Biochemist: The target is the SHSP domain-containing protein from the Parcubacteria group: MPDYSLEFLRPESHSEIPWLTRSDEGELAVDVYETDKAIFVKTAIAGVKPENLSLSLTHDMLTIKGKRYDEETEKRNYLCQECHWGAFSRTIILPAEINVTKAEAIFRGGILSIKLPKTKGGNIKLKVEED

The starting minibinder is: MPKRVEDLTPEEREIFEQFRELARVNPRYGERFAIFFLDPEEAEEKFGPPPKSLEEARRIAEEVRRAAAQ

Here is the predicted structure of the unmutated complex.
């Protein structure tokens, strides 16, 4: 069993905390923006077939997962390999609660565009002060 | 098995919101720790072992906030 003592969180030892040092290899880059009525997520995922793309949505989180495969099987010697091949994902915590049933996604030209309509805001409680 | 924010305890919610706010200035620390509260399996799979306690998570949030202010 790993020992997760407080020593792993000493400020001078940041490299010993996996969450602080873990690379973002395979983490999908996204743009997230919002208007009064909706949250939008946009990402470039060229080379991904729709059947290899998975979108999961809750009231608070959107997860995009997919796979980009190089379909050629010829043996090769790389002189440079900077493209990300294989599985990728990104989980996004949404700034406001959304209406899951009205979410829409369009995948066109290698661009995935997601629109997440917000629900009405939280309740505003009227505070009545008597004394 | 992702949780909703409404399922968090008050203490968890306080820390979650600190990380959620920090994600706007330090996505690496803010978002990763915020995801842990809603989907610990996903967070552990992607980022490794989580903080051992809520006290530890709170201390990390303060450290990250302080660093981002500089």
């Amino acid at each position: 069993m790993p020992d997760y003592s407080l020593e792993f969180l000493r400020p001078e030892s940041h490299s010993e905390i996996p969450w602080l040092t873990r690379s973002d290899e395979g983490e999908l880059a996204v743009d997230v923006y919002e208007t009064d009525k909706a949250i939008f997520v946009k990402t470039a995922i060229a080379g991904v077939k729709p059947e290899n793309l998975s979108l999961s949505l809750t009231h608070d989180m959107l997860t995009i997962k997919g796979k980009r495969y190089d379909e050629e099987t010829e043996k090769r010697n790389y002189l440079c390999q900077e493209c990300h091949w294989g599985a990728f994902s990104r989980t996004i915590i949404l700034p406001a609660e959304i209406n899951v049933t009205k979410a829409e996604a369009i995948f066109r030209g290698g661009i995935l565009s997601i629109k997440l309509p917000k629900t009405k805001g939280g309740n505003i409680k009227l505070k009545v002060e008597e004394d | 098995m992702p949780k909703r924010v409404e399922d968090l305890t008050p203490e968890e919610r306080e820390i979650f919101e600190q990380f959620r706010e920090l994600a706007r200035v330090n996505p690496r620390y803010g978002e990763r720790f915020a995801i842990f509260f809603l989907d610990p399996e996903e967070a552990e799979e992607k980022f490794g072992p989580p903080p051992k306690s809520l006290e530890e998570a709170r201390r990390i949030a303060e450290e990250v906030r302080r660093a981002a202010a500089q």

Where do they meet?

Structural biologist: The binder covers the target's helical Trp19 and Leu20 and strand residues Met61, Thr91 and Ile93, with salt bridges nearby. All structures and binding effects here are computed, not measured.

Biochemist: Mutations are in the binder, their partners in the target, and the best design so far is the reference. Pro27, in helix 2, has no steady partner. Should we expect Pro27Arg to improve binding?

Structural biologist: Yes, improvement is expected, and this becomes the reference. The arginine forms a salt bridge with target Glu27 and lies against Arg90, gains that apparently outweigh the neighboring like charge.

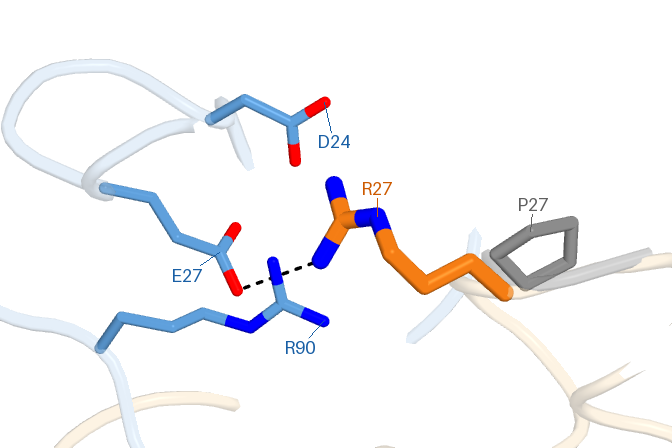
Pro27Arg near target Asp24, Glu27 and Arg90, with the old side chain gray, the new orange and the target blue. The close-ups each come from a single predicted structure, whose polar contacts are dashed; a bond that most other predictions lack is treated as absent in the text.

Biochemist: In helix 2, Arg32 bridges to target Asp24 and Glu27, Ile35 contacts Thr91 and Ile93, and Leu38 contacts Met61. Does Arg32Lys, Ile35Val, Leu38Ile outperform the reference?

Structural biologist: No, it is predicted to underperform badly, with no reliable pose. Even conservative changes alter reach and shape, though no single culprit emerges.

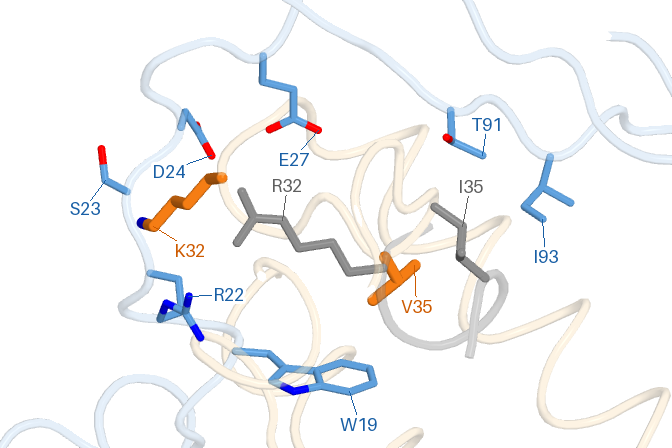
Arg32Lys and Ile35Val overlaid on the earlier pose, near target Asp24, Glu27, Thr91 and Ile93.

Biochemist: Pro2 contacts target Thr58 and Met61, Tyr29 contacts Leu20, and Ala67 grazes His14. Tell me what Pro2Lys, Tyr29Leu, Ala67Ile does to affinity.

Structural biologist: Predicted affinity is about unchanged, so the reference stays. Lys2 keeps Met61 and hydrogen-bonds to Ser56, while Leu29 keeps Leu20, suggesting that contact needs no aromatic ring.

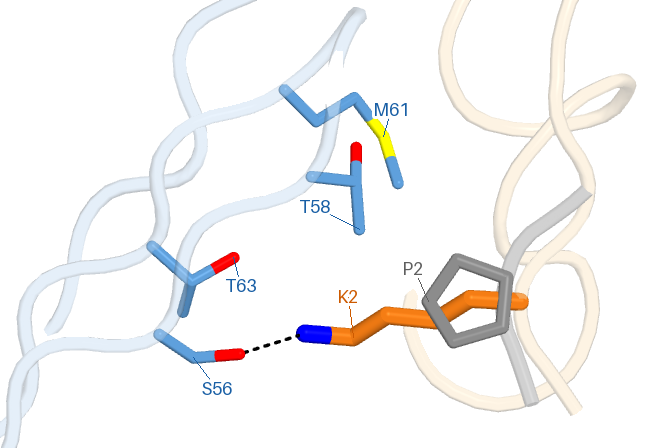
Pro2Lys near target Ser56, Thr58 and Met61.

Biochemist: Val5 holds target Asp60, Arg20 brushes Ile93 through Pro95, and Tyr29 meets Leu20. Is Val5Asn, Arg20Trp, Tyr29Leu a poorer binder?

Structural biologist: Yes, far poorer in the prediction, with no dependable placement. Tyr29Leu was just tolerated, so suspicion falls on the other mutations.

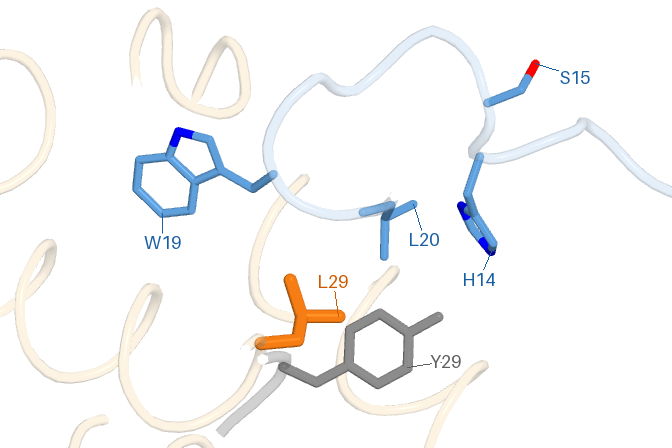
Tyr29Leu near target Trp19 and Leu20.

Biochemist: Ile35 rests on target Thr91 and Ile93; Ala23 and Lys52 lack steady partners. Should Ala23Thr, Ile35Leu, Lys52Pro help?

Structural biologist: Yes, improvement is expected, and all three carry forward. The pose shifts: Thr23 reaches Ile93, Leu35 adds Met61, and binder Arg20 bridges to Asp60. Pro52 stays off the interface. Fuller coverage of the hydrophobic strands may explain the gain.

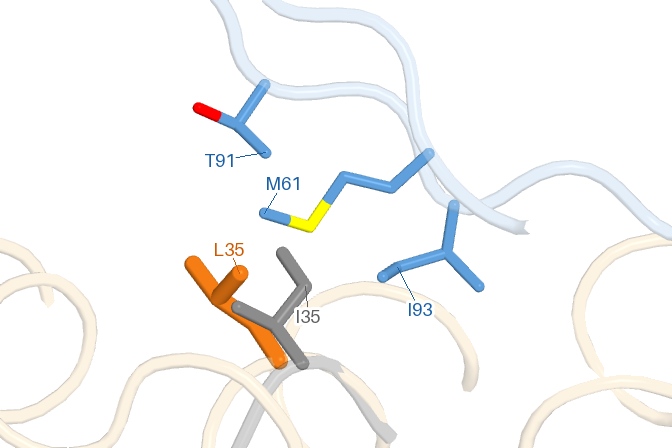
Ile35Leu near target Met61, Thr91 and Ile93.

Biochemist: Arg65, Ala67 and Ala68, in helix 4, have no steady partners. Does Arg65Lys, Ala67Glu, Ala68Leu outperform the reference?

Structural biologist: No, it underperforms in the prediction. The replacements find no partners either, and binder Arg32 loses target Leu20. The contacts offer no clear cause.

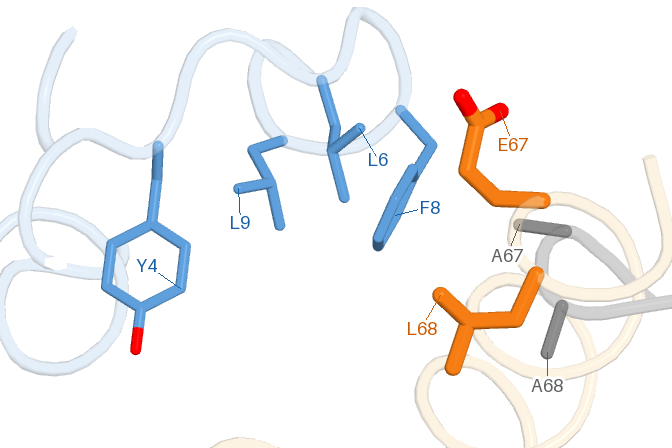
Ala67Glu and Ala68Leu near target Tyr4, Leu6, Phe8 and Leu9.

Biochemist: Leu38 sits against target Met61. What does Leu38Phe do to affinity?

Structural biologist: It sharply lowers predicted affinity. Phe38 still meets Met61, but the binder shifts and its Pro2 loses that methionine. The rigid ring probably fits this spot less well than leucine.

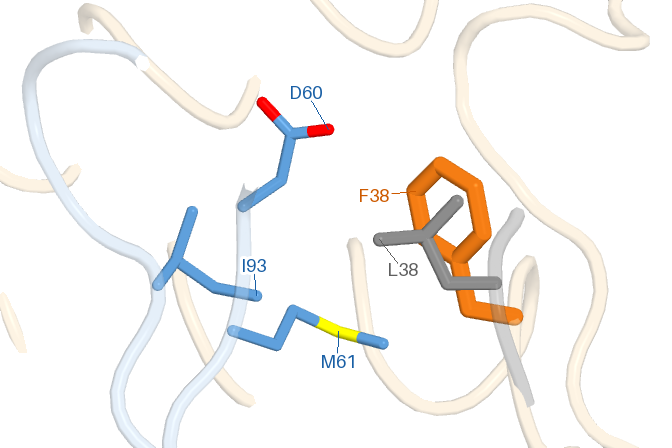
Leu38Phe near target Asp60, Met61 and Ile93.

Biochemist: Val5 contacts target Asp60, and Tyr29 contacts Leu20. Arg24, in helix 1, bridges to Glu34 and hydrogen-bonds to Pro95's backbone. Is Val5Pro, Arg24Leu, Tyr29Gln a poorer binder?

Structural biologist: Yes, much poorer as modelled, with no credible pose. Leucine cannot make either of Arg24's polar bonds, which may contribute.

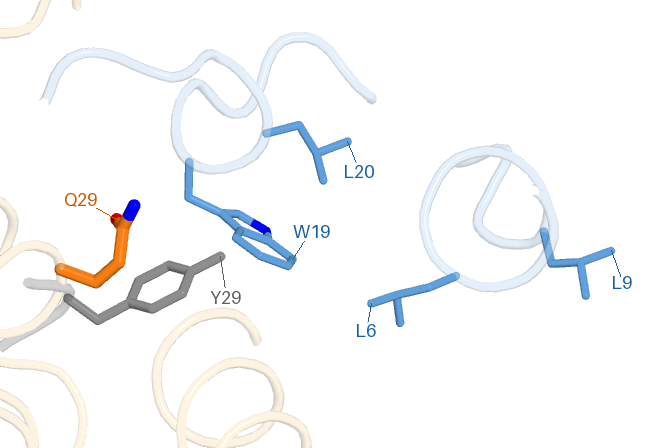
Tyr29Gln near target Trp19 and Leu20.

Biochemist: Glu42 hydrogen-bonds to target Thr91, Gly48 skims Arg22, and Ala43 and Glu56 lack steady partners. Should we expect improvement from Glu42Ala, Ala43Phe, Gly48Lys, Glu56Asp?

Structural biologist: No, expect a steep decline, with placement uncertain. Added bulk in helix 3, or losing the loop's flexible glycine, could disturb the binder's shape.

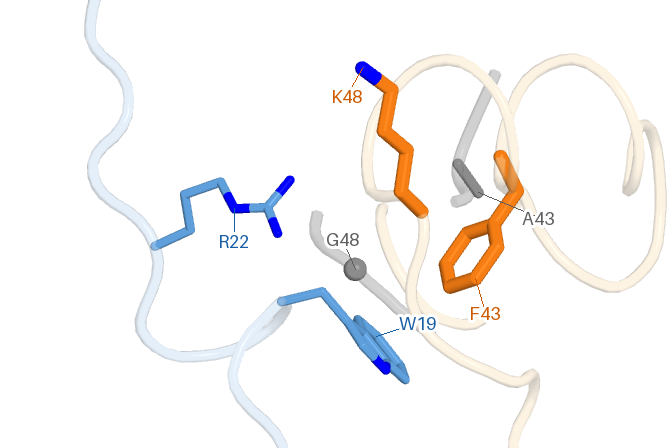
Ala43Phe and Gly48Lys near target Trp19 and Arg22.

Biochemist: Arg24 holds target Glu34 and Pro95, and Glu42 holds Thr91. Arg4 grazes His59; Phe47 grazes Trp19, Arg22 and Glu27. Does Arg4His, Arg24Ser, Glu42Asn, Phe47Pro outperform the reference?

Structural biologist: No, it is predicted to fall far behind, without a trustworthy pose. Serine cannot replace the salt bridge, and proline may distort helix 3.

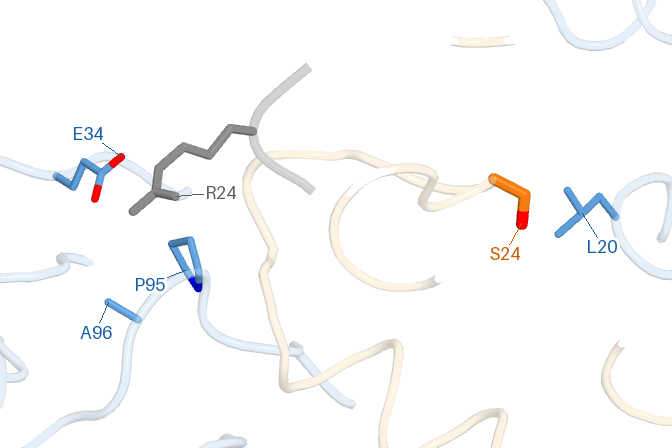
Arg24Ser overlaid on the earlier pose, near target Glu34 and Pro95.

Biochemist: Arg32 bridges to target Asp24 and bonds to the Leu20 and Arg22 backbones. Pro49 brushes Trp19; Val64 has no steady partner. What does Arg32Tyr, Pro49Ile, Val64Trp do to affinity?

Structural biologist: It lowers predicted affinity. The pose moves, and all three replacements touch the target's N-terminal stretch, but binder Leu35 loses Ile93. The new packing seemingly cannot repay the lost contacts.

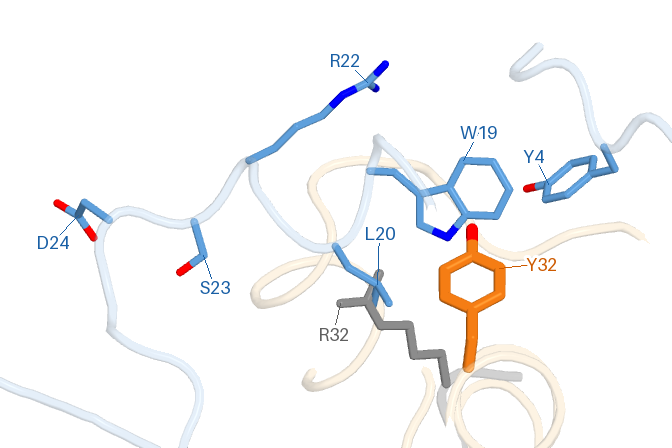
Arg32Tyr near target Tyr4, Trp19, Leu20 and Asp24.

Biochemist: Leu35 covers target Met61, Thr91 and Ile93, Glu45 skims Arg22, and Ile60 lacks a steady partner. Is Leu35Lys, Glu45Gly, Ile60Arg a poorer binder?

Structural biologist: Yes, far poorer by prediction. In a shifted pose, Lys35 bonds to Thr91's backbone but loses Met61 and approaches Arg90. Positive charge likely suits this patch badly, though the other mutations, which make no contacts, could disturb the fold.

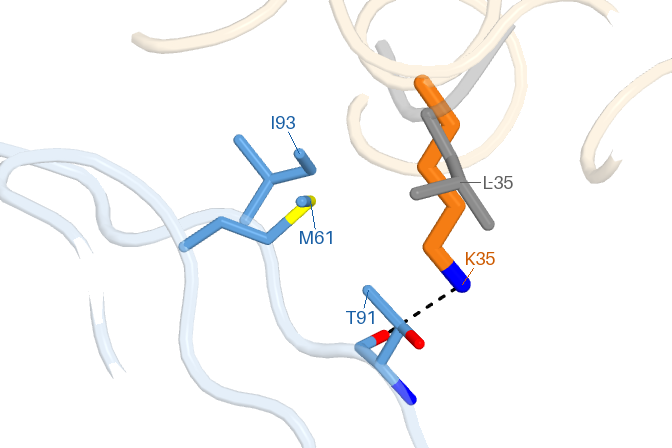
Leu35Lys near target Met61, Thr91 and Ile93.

Biochemist: Arg28 only grazes target Arg22 and Asp24. Should Arg28Asn improve binding?

Structural biologist: No, expect a decline. Asn28 just brushes Arg90. The contacts explain little; perhaps the positive charge helped near Asp24.

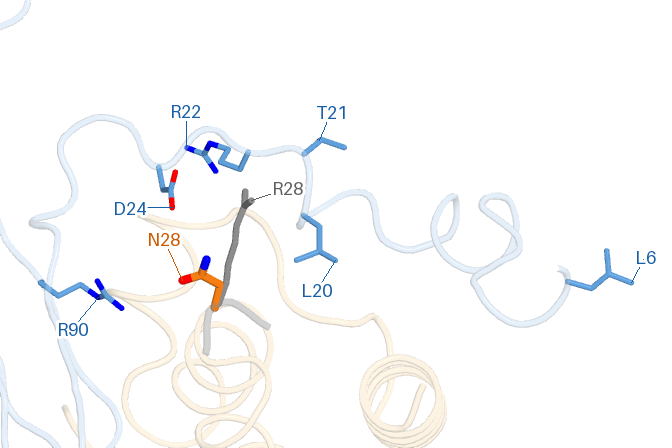
Arg28Asn near target Arg22, Asp24 and Arg90.

Biochemist: Tyr29 contacts target Leu20, Phe33 contacts Trp19 and Leu20, Glu42 bonds to Thr91, and Val64 has no steady partner. Does Tyr29Lys, Phe33Tyr, Glu42Leu, Val64Ile outperform the reference?

Structural biologist: Yes, it is predicted to outperform, and becomes the reference. The pose shifts, leaving Lys29, Tyr33 and Ile64 without steady partners. Leu42 lies against Thr91, and binder Arg20 gains Ala96. That packing may help, but no mutation is isolated.

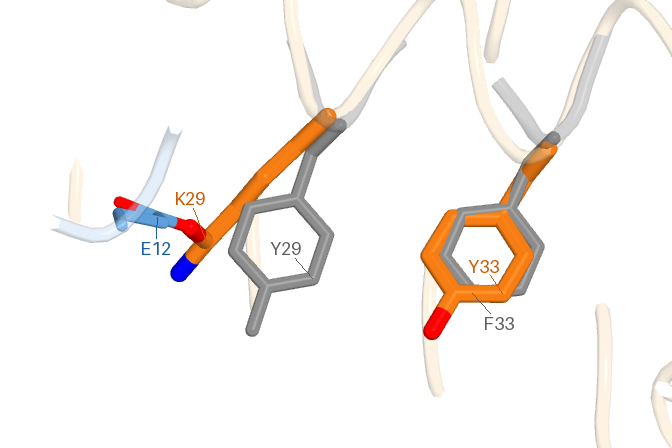
Tyr29Lys and Phe33Tyr near target Glu12, with the old binder overlaid on the new pose.

Biochemist: Arg24 holds target Glu34 and Pro95, Arg27 now contacts Val32 and Ile93's backbone, and Arg32 bridges to Glu16. What does Arg24Lys, Arg27Asp, Arg32Ile do to affinity?

Structural biologist: Predicted affinity drops greatly, and no convincing pose remains. Removing these arginines probably costs both backbone hydrogen bonds and attraction to the acidic partners.

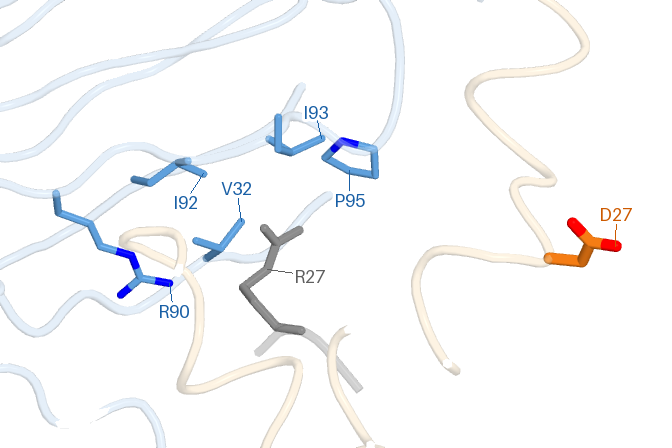
Arg27Asp overlaid on the earlier pose, near target Val32, Arg90 and Ile93.

Biochemist: Ile15, Asn26 and Ala67 all lack steady partners. Is Ile15Leu, Asn26Asp, Ala67Glu a poorer binder?

Structural biologist: No, it is predicted to be better, and carries forward. The replacements make no steady contacts, though binder Pro2 gains target Pro11. The cause is unclear, particularly since Ala67Glu also appeared in a losing trial.

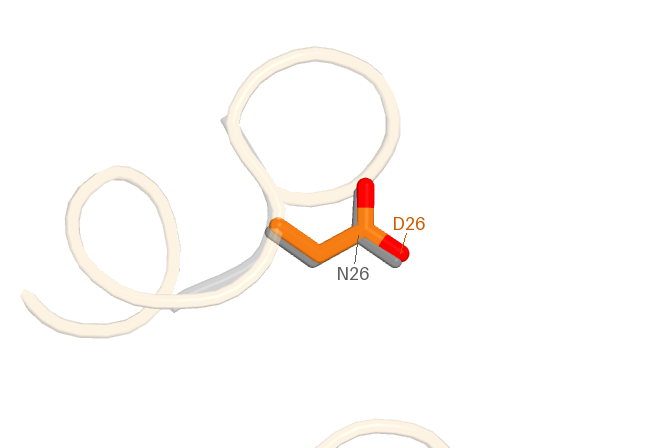
Asn26Asp, with the old binder overlaid on the new pose and no target residue close enough to draw.

Biochemist: Phe16 contacts target Ile93, and Leu38 contacts Met61. Arg20 bridges to Asp60 and bonds to Leu94's backbone. Should Phe16Trp, Arg20Tyr, Leu38Trp help?

Structural biologist: No, expect a large decline, with no reliable pose. Tyrosine cannot form the salt bridge, and the larger rings may crowd the interface, echoing Leu38Phe.

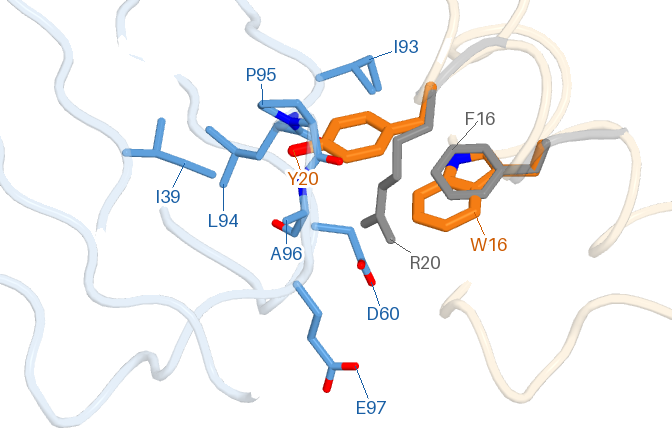
Arg20Tyr and Phe16Trp overlaid on the earlier pose, near target Asp60, Ile93 and Leu94.

Biochemist: Met1 brushes target Glu12 and Ser13, Arg24 holds Glu34 and Pro95, Ala34 contacts Ile93, and Glu41 lacks a steady partner. Does Met1Asp, Arg24Gln, Ala34Val, Glu41Asp outperform the reference?

Structural biologist: No, it is predicted to do far worse, with placement unresolved. Glutamine lacks the charge to pair with target Glu34, and valine may crowd Ile93.

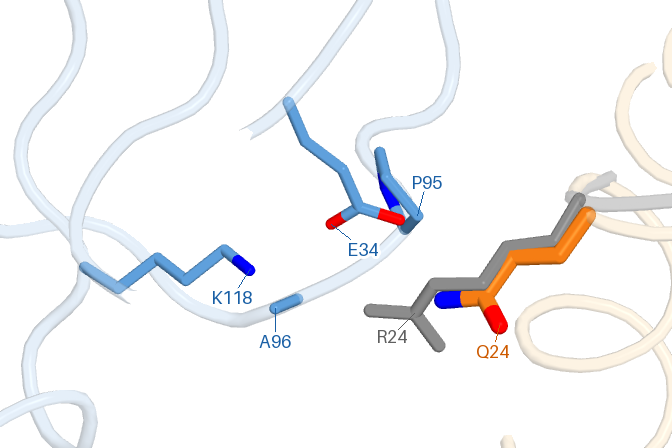
Arg24Gln overlaid on the earlier pose, near target Glu34, Pro95 and Lys118.

Biochemist: Which design comes out best?

Structural biologist: The reference that gained Ile15Leu, Asn26Asp and Ala67Glu, predicted to bind far better than the start: MPKRVEDLTPEERELFEQFRELTRVDRRKGERYALFFLDPELAEEKFGPPPPSLEEARRIAEEIRREAAQ

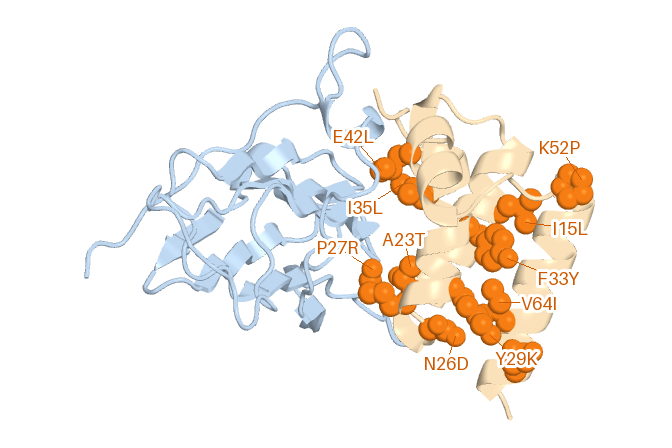
The final complex, target pale blue and binder pale orange, with side chains changed from the start as orange spheres.

Biochemist: What does this target want?

Structural biologist: The predictions favor a fitted hydrophobic center: binder Phe16 and Ala34 on target Ile93, Leu38 on Met61, and Leu42 on Trp19 and Thr91. Around it, they favor complementary charges: binder Arg20 with Asp60, Arg24 with Glu34, Glu31 with Arg90, and Lys46 with Glu27. Binder Arg20, Arg24 and Arg27 also hydrogen-bond to the target backbone from Ile93 to Pro95.

They disfavor an aromatic at binder position 38 and losing Arg28, both shown by single mutations. Less certainly, because other mutations came along, they argue against charge at position 35 and against replacing Arg20, Arg24, Arg27 or Arg32.